Mutations in a nanobody directed at a bacterial virulence factor domain-containing protein

The nanobody covers a surface of this bacterial virulence factor domain-containing protein made up of helices, a connecting loop and neighbouring strands, where acidic side chains lie beside exposed hydrophobic ones. All structures and binding outcomes described here are computational predictions, and none comes from an assay.

Target sequence: MATYKILYWQEVPSQIRAEDGEDEITLPMPPKFMERIDQLATQRGLHGSDDYLAQWRWSDEEEREGSAQEVAEAVKAELESNCP

Starting nanobody sequence: DVQLVESGGGLVQPGGSLRLSCAASGDSSKLARMGWYRQAPGKQRELVATITIFGIQAYADSVKGRFTISRDNAKNTVYLQMNSLRPEDTAVYYCNALLLHTGLDILQYWGQGTLVTVSS

Here is the predicted structure of the unmutated complex.
């Protein structure tokens, strides 16, 4: 049993953090997600450092069966499948 | 630890040009966003231009069409080409960098600044 949360910039995920009481795992999303964040920050006028930094947020923690590594990879794959 | 060192400031006549450089040294392998800010005496520091590791540029309205930001990722250096300079561009120009580690900390670094004076 592991808990996980996702780091977002506004609506775009950037990484998954999962822990299972023994390990804490952080997995980044593929680089295209950061490129999308950069595009949106520019389009939305949030490209100055204070405005950009203010948009980062963690999701609520959720539980899922598996090790921290297994859960982080499963969540990452799900998030990747939602992006065309 | 990252150090940012600006250079290229100086005195120039209105309508002139200058090119600023900001070299990053130290642990700078993933500087995701870099940019230039400026501060005139008695005023707040303001954004001038930003550039991301993917090459996406943004500019303050006051400098659009006159200033161009670029970066050389191999040298960890960002440049600001300033053309058609006006007295209102007189300020200390600061380099800024954001280092985005794999999800833990967003670290912000500032240079010590380089003075640009535009006067006849």
């Amino acid at each position: 049993m592991a808990t996980y949360k996702i780091l977002y910039w506004q609506e775009v995920p950037s990484q998954i953090r999962a822990e299972d009481g023994e390990d804490e795992i952080t997995l980044p999303m593929p680089p295209k997600f950061m490129e999308r964040i950069d595009q949106l920050a520019t389009q939305r006028g949030l490209h100055g450092s204070d405005d950009y930094l203010a948009q980062w947020r963690w999701s609520d923690e959720e539980e899922r069966e598996g090790s921290a590594q297994e859960v982080a990879e499963a969540v990452k794959a799900e998030l990747e499948s939602n992006c065309p | 630890d990252v150090q940012l060192v600006e250079s290229g400031g100086g005195l120039v006549q209105p309508g002139g040009s200058l090119r600023l450089s900001c070299a990053a040294s130290g642990d700078s392998s993933k500087l995701a966003r870099m940019g230039w800010y400026r501060q005139a005496p008695g005023k707040q520091r303001e954004l001038v231009a930003t550039i991301t590791i993917f090459g996406i540029q943004a500019y303050a309205d006051s400098v659009k069409g006159r200033f161009t930001i670029s970066r050389d990722n191999a040298k960890n250096t960002v440049y600001l080409q300033m053309n058609s300079l006006r007295p209102e561009d007189t300020a200390v120009y600061y380099c800024n960098a954001l280092l985005l580690h794999t999800g833990l900390d967003i670290l912000q670094y500032w240079g010590q600044g380089t003075l640009v004076t535009v006067s006849s």

Numbering is sequential along each chain, including the nanobody. At the start, binder R33 in CDR1 forms a salt bridge with target D38, CDR2 lies along the helix carrying target M34 to T42, and framework Y37 hydrogen-bonds to target loop residue S49. CDR3 crosses target Y52, L53 and W56 and reaches the strands at Q15 and R17. Each mutant is built on, and compared with, the baseline, meaning the best design so far. Mutations always refer to the binder.

(1) F54R+L98S+L100K is expected to reduce affinity. In the baseline, binder F54 in CDR2 rests on target M34 and E35, while in CDR3, L98 lies against target S49, Y52 and L53 and L100 grazes target M34, Y52 and W56. The mutant cannot be placed reliably on the target. Putting charged or polar groups at three hydrophobic positions probably disfavors their burial, although the individual effects cannot be separated.

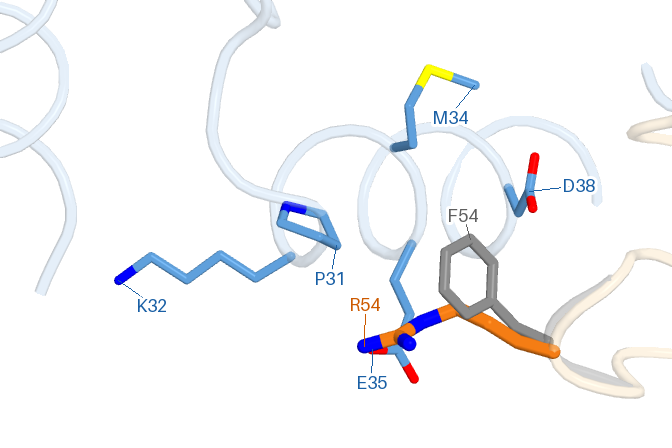
F54R, laid onto the earlier design's pose near target P31, M34, E35 and D38, with the old side chain in gray, the new one in orange and target residues in blue. The close-ups each come from a single predicted structure, whose polar contacts are dashed; some don't hold up in repeat predictions, and the text doesn't count them.

(2) With T52R+I106S, predicted affinity decreases. Binder T52 in CDR2 originally hydrogen-bonds to and packs against target D38, and I106 in CDR3 covers target L53 and W56. No dependable model of the new complex emerges. Arginine complements aspartate in charge but may be too long for this site, and serine offers little to a leucine and a tryptophan. Either could be responsible.

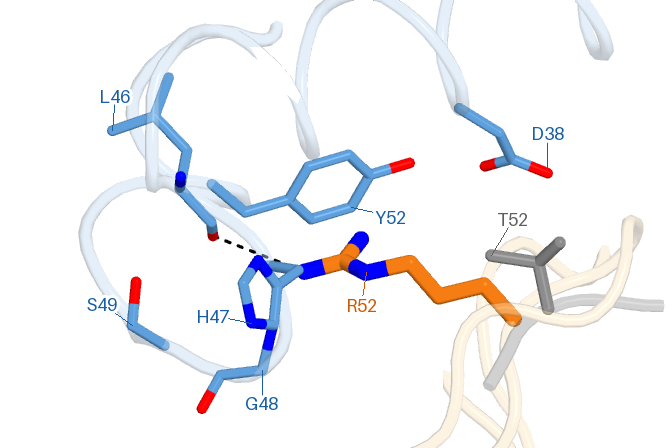
T52R beside target D38, H47, S49 and Y52.

(3) Predicted binding is weaker for L98Y+T102N, two CDR3 mutations. They alter the side chains that meet target S49, Y52 and L53 (binder L98) and target T26 (binder T102), and the mutant's position is uncertain. A tyrosine ring may crowd a space that accommodates leucine, but a contribution from the asparagine cannot be excluded.

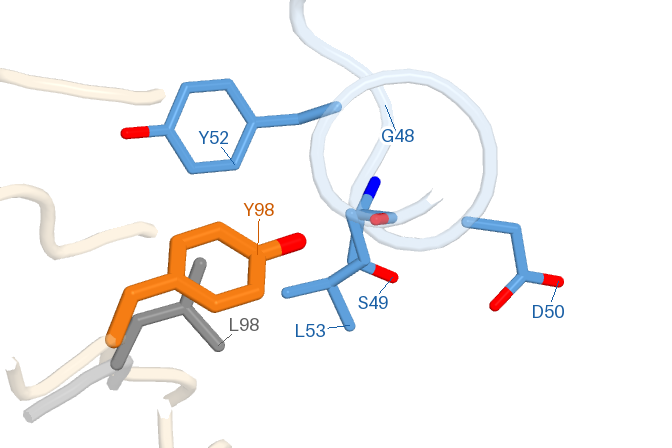
L98Y with target S49, D50, Y52 and L53.

(4) T52S leaves predicted affinity essentially unchanged, and the baseline stays. Serine keeps the hydroxyl group and reproduces both the hydrogen bond and the packing with target D38, so the threonine methyl appears dispensable.

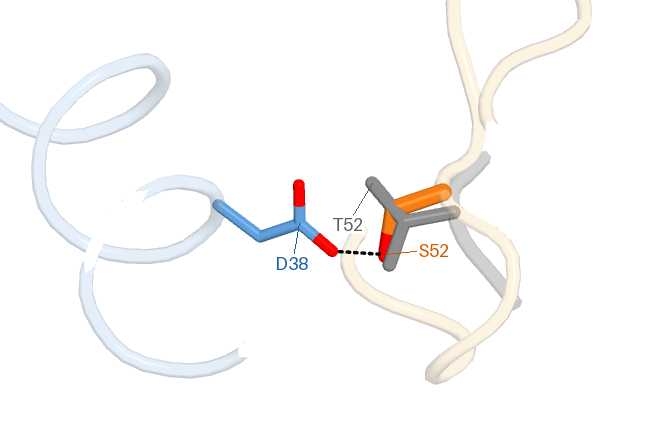
T52S next to target D38.

(5) L98I+L100I is expected to enhance affinity and becomes the baseline. Binder I98 retains the contacts with target S49, Y52 and L53, while I100 packs against target M34 and W56, which leucine only brushed. Target L53 also loses its contact with binder I106 and gains one with Q108. Isoleucine has the same size as leucine but branches nearer the backbone, and this shape may fit the hydrophobic patch more closely. The firmer contacts point to position 100, though neither mutation is examined alone.

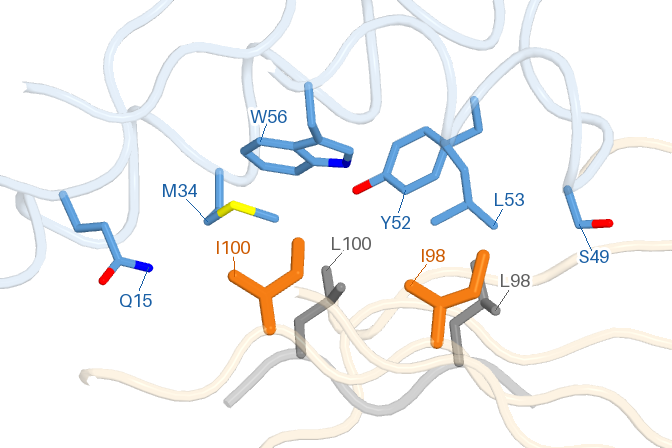
L98I+L100I among target M34, S49, Y52, L53 and W56.

(6) For A32L+A58D+G103R, predicted affinity decreases sharply. In the baseline, binder A32 in CDR1 lightly touches target M34, A58 in CDR2 rests on target H47, and G103 in CDR3 skims target Q15, R17 and T26. The mutant has no reliable binding orientation. All three mutations enlarge small residues close to the target, so crowding is plausible, and the arginine would also bring positive charge toward target R17.

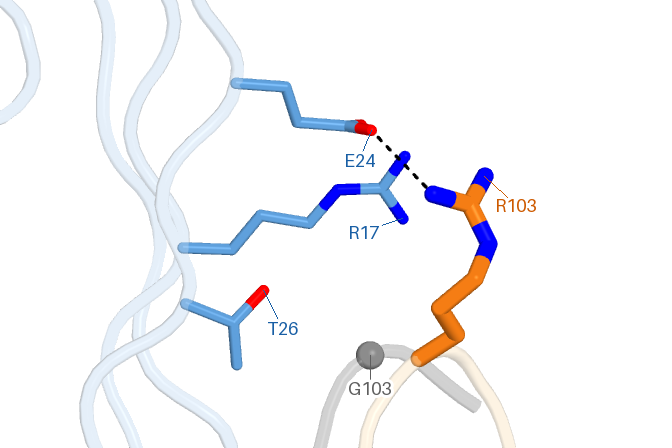
G103R near target R17, E24 and T26.

(7) T102D has no appreciable effect on predicted binding and is not kept. Binder T102 packs against target T26, whereas the aspartate makes only marginal contact with target Q15. The threonine's packing therefore seems to contribute little.

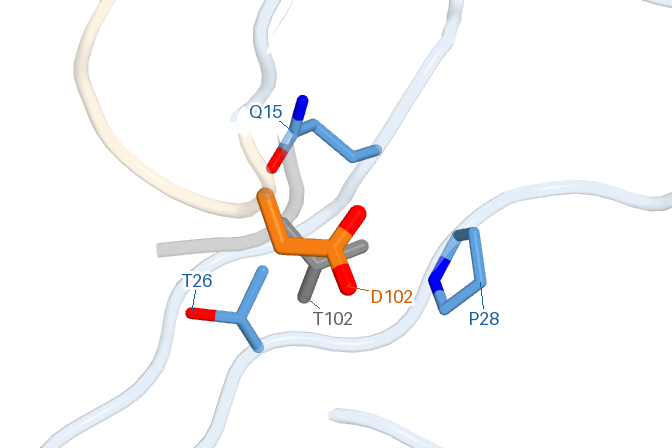
T102D with target Q15, T26 and P28.

(8) Predicted affinity decreases with Q108M. Binder Q108 in CDR3 both hydrogen-bonds to target S49 and packs against target L53, and methionine preserves only the packing. Binder R33 gains a contact with target H47. In this baseline the missing hydrogen bond is the likeliest cost, since a thioether is a poor substitute for an amide as a polar partner.

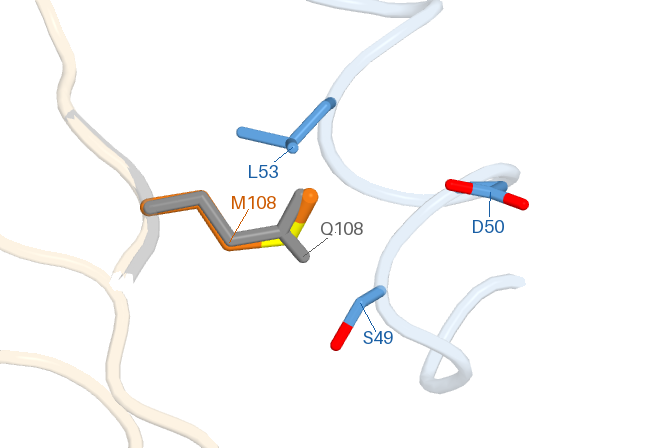
Q108M beside target S49, D50 and L53.

(9) The CDR2 pair I53L+A58N is expected to reduce affinity. Binder I53 has no consistent contact with the target, and its replacement only grazes target D38. Asparagine at binder position 58 lies against target H47, as alanine does. These small differences do not explain the loss.

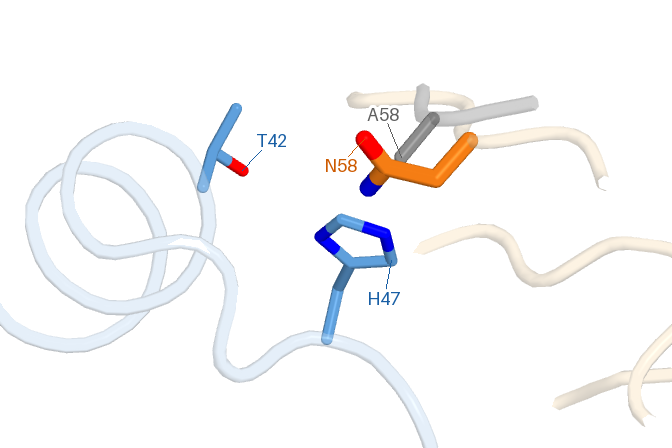
A58N near target T42 and H47.

(10) Predicted binding is about the same with L104D, so the baseline is retained. Binder L104 in CDR3 makes slight contact with target R17, and the aspartate forms a salt bridge with it. The cost of drawing two charged groups out of water may cancel the benefit of pairing them.

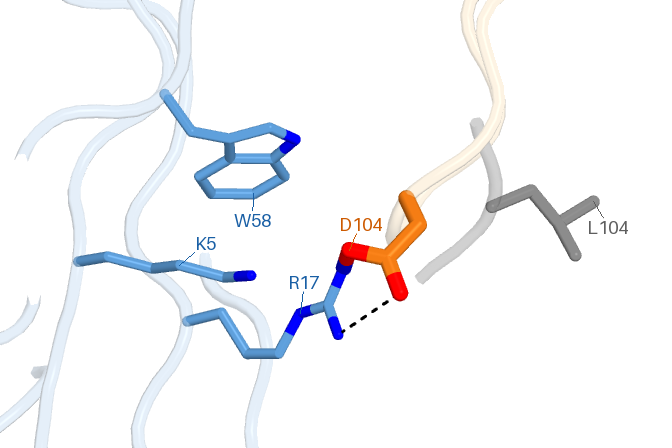
L104D with target K5, R17 and W58.

(11) I56S gives weaker predicted binding. Binder I56 in CDR2 lies across target D38, Q39 and T42, and with serine the complex is no longer modelled with confidence. As the only mutation, it shows that this side chain matters. Although these target residues are polar, their carbon atoms offer a packing surface that serine is probably too small and polar to cover.

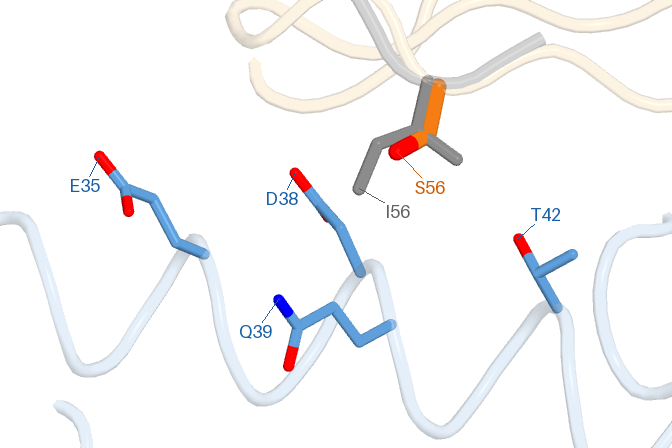
I56S facing target E35, D38, Q39 and T42.

(12) With R33L+F54Y, predicted affinity decreases. Binder R33 supplies a salt bridge to target D38, a hydrogen bond to the backbone of target H47 and packing against target Y52. Binder F54 covers target P31, M34 and E35. No convincing orientation is found for the mutant. Leucine can make neither of the arginine's polar interactions, which offers one explanation, but the added hydroxyl at position 54 may also be unfavorable.

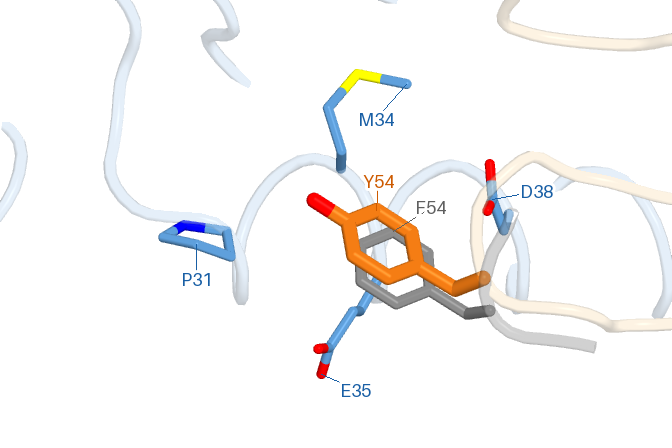
F54Y near target P31, M34, E35 and D38.

(13) T52S, now made alongside I98 and I100, produces no clear change in predicted affinity and is not adopted. As in mutant 4, serine matches the hydrogen bond and packing that threonine makes with target D38.

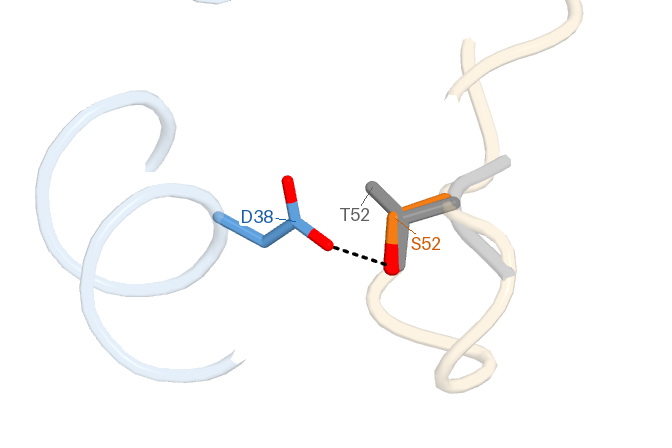
T52S and target D38.

(14) Predicted binding is stronger for T52L+I106V+Q108M, which becomes the baseline. Binder L52 gives up the hydrogen bond to target D38 but packs against both D38 and H47. Binder V106 reaches target L7, L53 and W56, where isoleucine met only W56, and M108 keeps the contact with target L53 without the hydrogen bond to S49. The nanobody also shifts on the target. Its R33 loses the salt bridge with target D38 and gains a hydrogen bond to the backbone of target S49, its Y37 moves its hydrogen bonding from target S49 to D50, and framework L47 settles against target S49. Broader nonpolar packing may outweigh the lost polar contacts. Because Q108M alone lowers predicted affinity, it either suits the new orientation or is carried by the other two mutations.

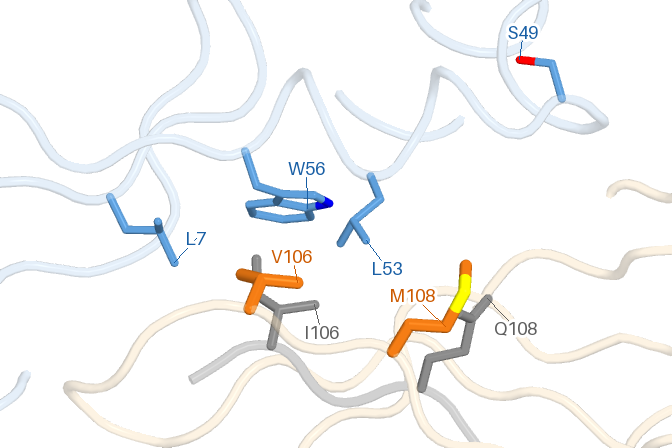
I106V+Q108M with target L7, S49, L53 and W56.

(15) Predicted affinity increases with L104G, and this mutation is carried forward. Leucine only skims target W58, whereas the glycine backbone hydrogen-bonds to it, and the bond from binder D105 to that residue disappears. Binder I53 also gains packing against target M34. Glycine's flexibility probably lets CDR3 settle more favorably against the strands. Together with the neutral L104D result, this suggests that the leucine side chain adds little.

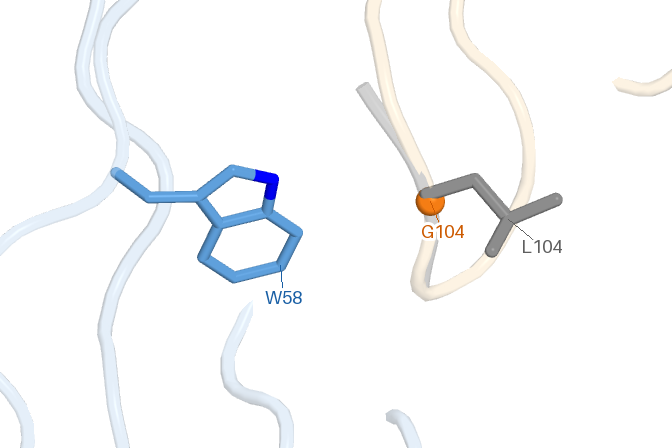
L104G beside target W58.

(16) A32L+I53L is expected to reduce affinity. Binder L32 packs against target M34, Y52 and W56, where alanine only brushes the two aromatic residues. Leucine at binder position 53 keeps the packing on target M34 and the backbone hydrogen bond to target D38. Elsewhere, contacts are lost between binder L47 and target S49, binder H101 and target Q15, and binder T102 and target T26. Extra bulk at position 32 may improve local packing while displacing the rest of the interface, although I53L also appears in mutant 9 and could share the blame.

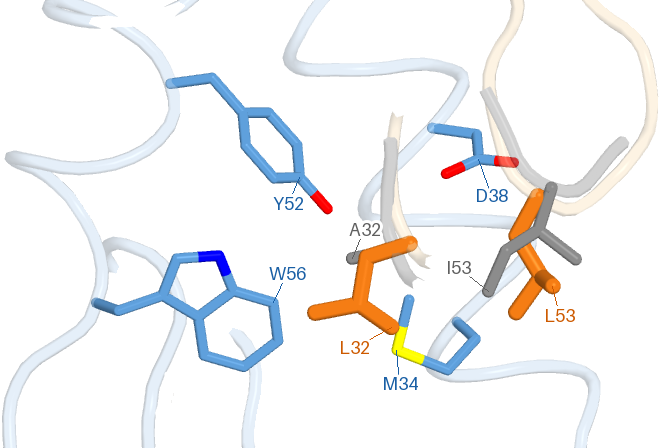
A32L+I53L among target M34, D38, Y52 and W56.

(17) Predicted binding is much weaker for S29Y+F54Y+G103R. Binder position 29 in CDR1 has no stable target contact before or after, and Y54 keeps the phenylalanine's contacts while adding packing on target D38. Binder G103 makes backbone hydrogen bonds to target Q15 and R17. Arginine loses these and, despite a salt bridge with target E24, places its charge near target R17. Binder A32 and R33 gain some packing, but R33 and Y37 lose their hydrogen bonds to target S49 and D50, and binder L47 leaves target S49. G103R is common to both large decreases, making it the leading suspect, though it is never isolated.

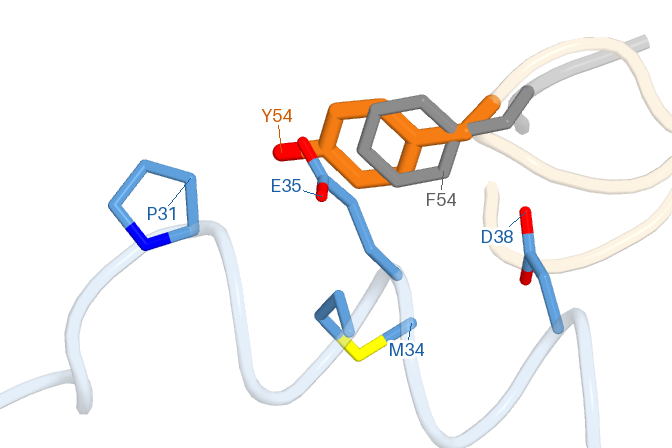
F54Y against target P31, M34, E35 and D38.

The best design overall is mutant 15, which carries T52L+L98I+L100I+L104G+I106V+Q108M. Its interface is modelled with confidence, and its predicted binding is much stronger than that of the starting nanobody.

Final sequence: DVQLVESGGGLVQPGGSLRLSCAASGDSSKLARMGWYRQAPGKQRELVATILIFGIQAYADSVKGRFTISRDNAKNTVYLQMNSLRPEDTAVYYCNAILIHTGGDVLMYWGQGTLVTVSS

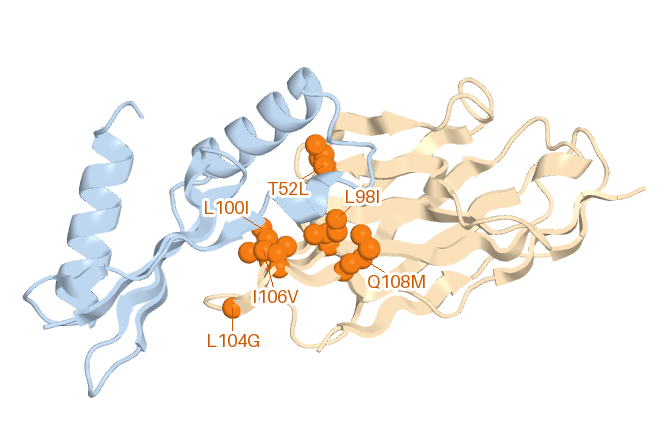
The final complex, with the target in pale blue, the binder in pale orange and side chains that differ from the start as orange spheres.

The predictions favor a binder that covers target L7, M34, Y52, L53 and W56 with medium-sized aliphatic side chains, here I98, I100 and V106 in CDR3. Along the target helix from M34 to T42, they favor nonpolar packing from binder L52, F54 and I56 despite the acidic residues there, with the most direct evidence at position 56. In the favored design, binder R33 and Y37 hydrogen-bond to the target loop from H47 to D50, while glycines at binder positions 103 and 104 let the backbone bond to target Q15, R17 and W58.

The models argue against small polar or charged replacements at the hydrophobic positions, added bulk at binder position 32, loss of binder R33 and, above all, arginine at binder position 103, although most of this evidence comes from combined mutations. Binder M108 is favorable only as part of its combination. Adding a salt bridge brings no predicted gain in these mutants, and the favored design does without the original one. Close shape fit and backbone hydrogen bonds appear to matter more on this surface.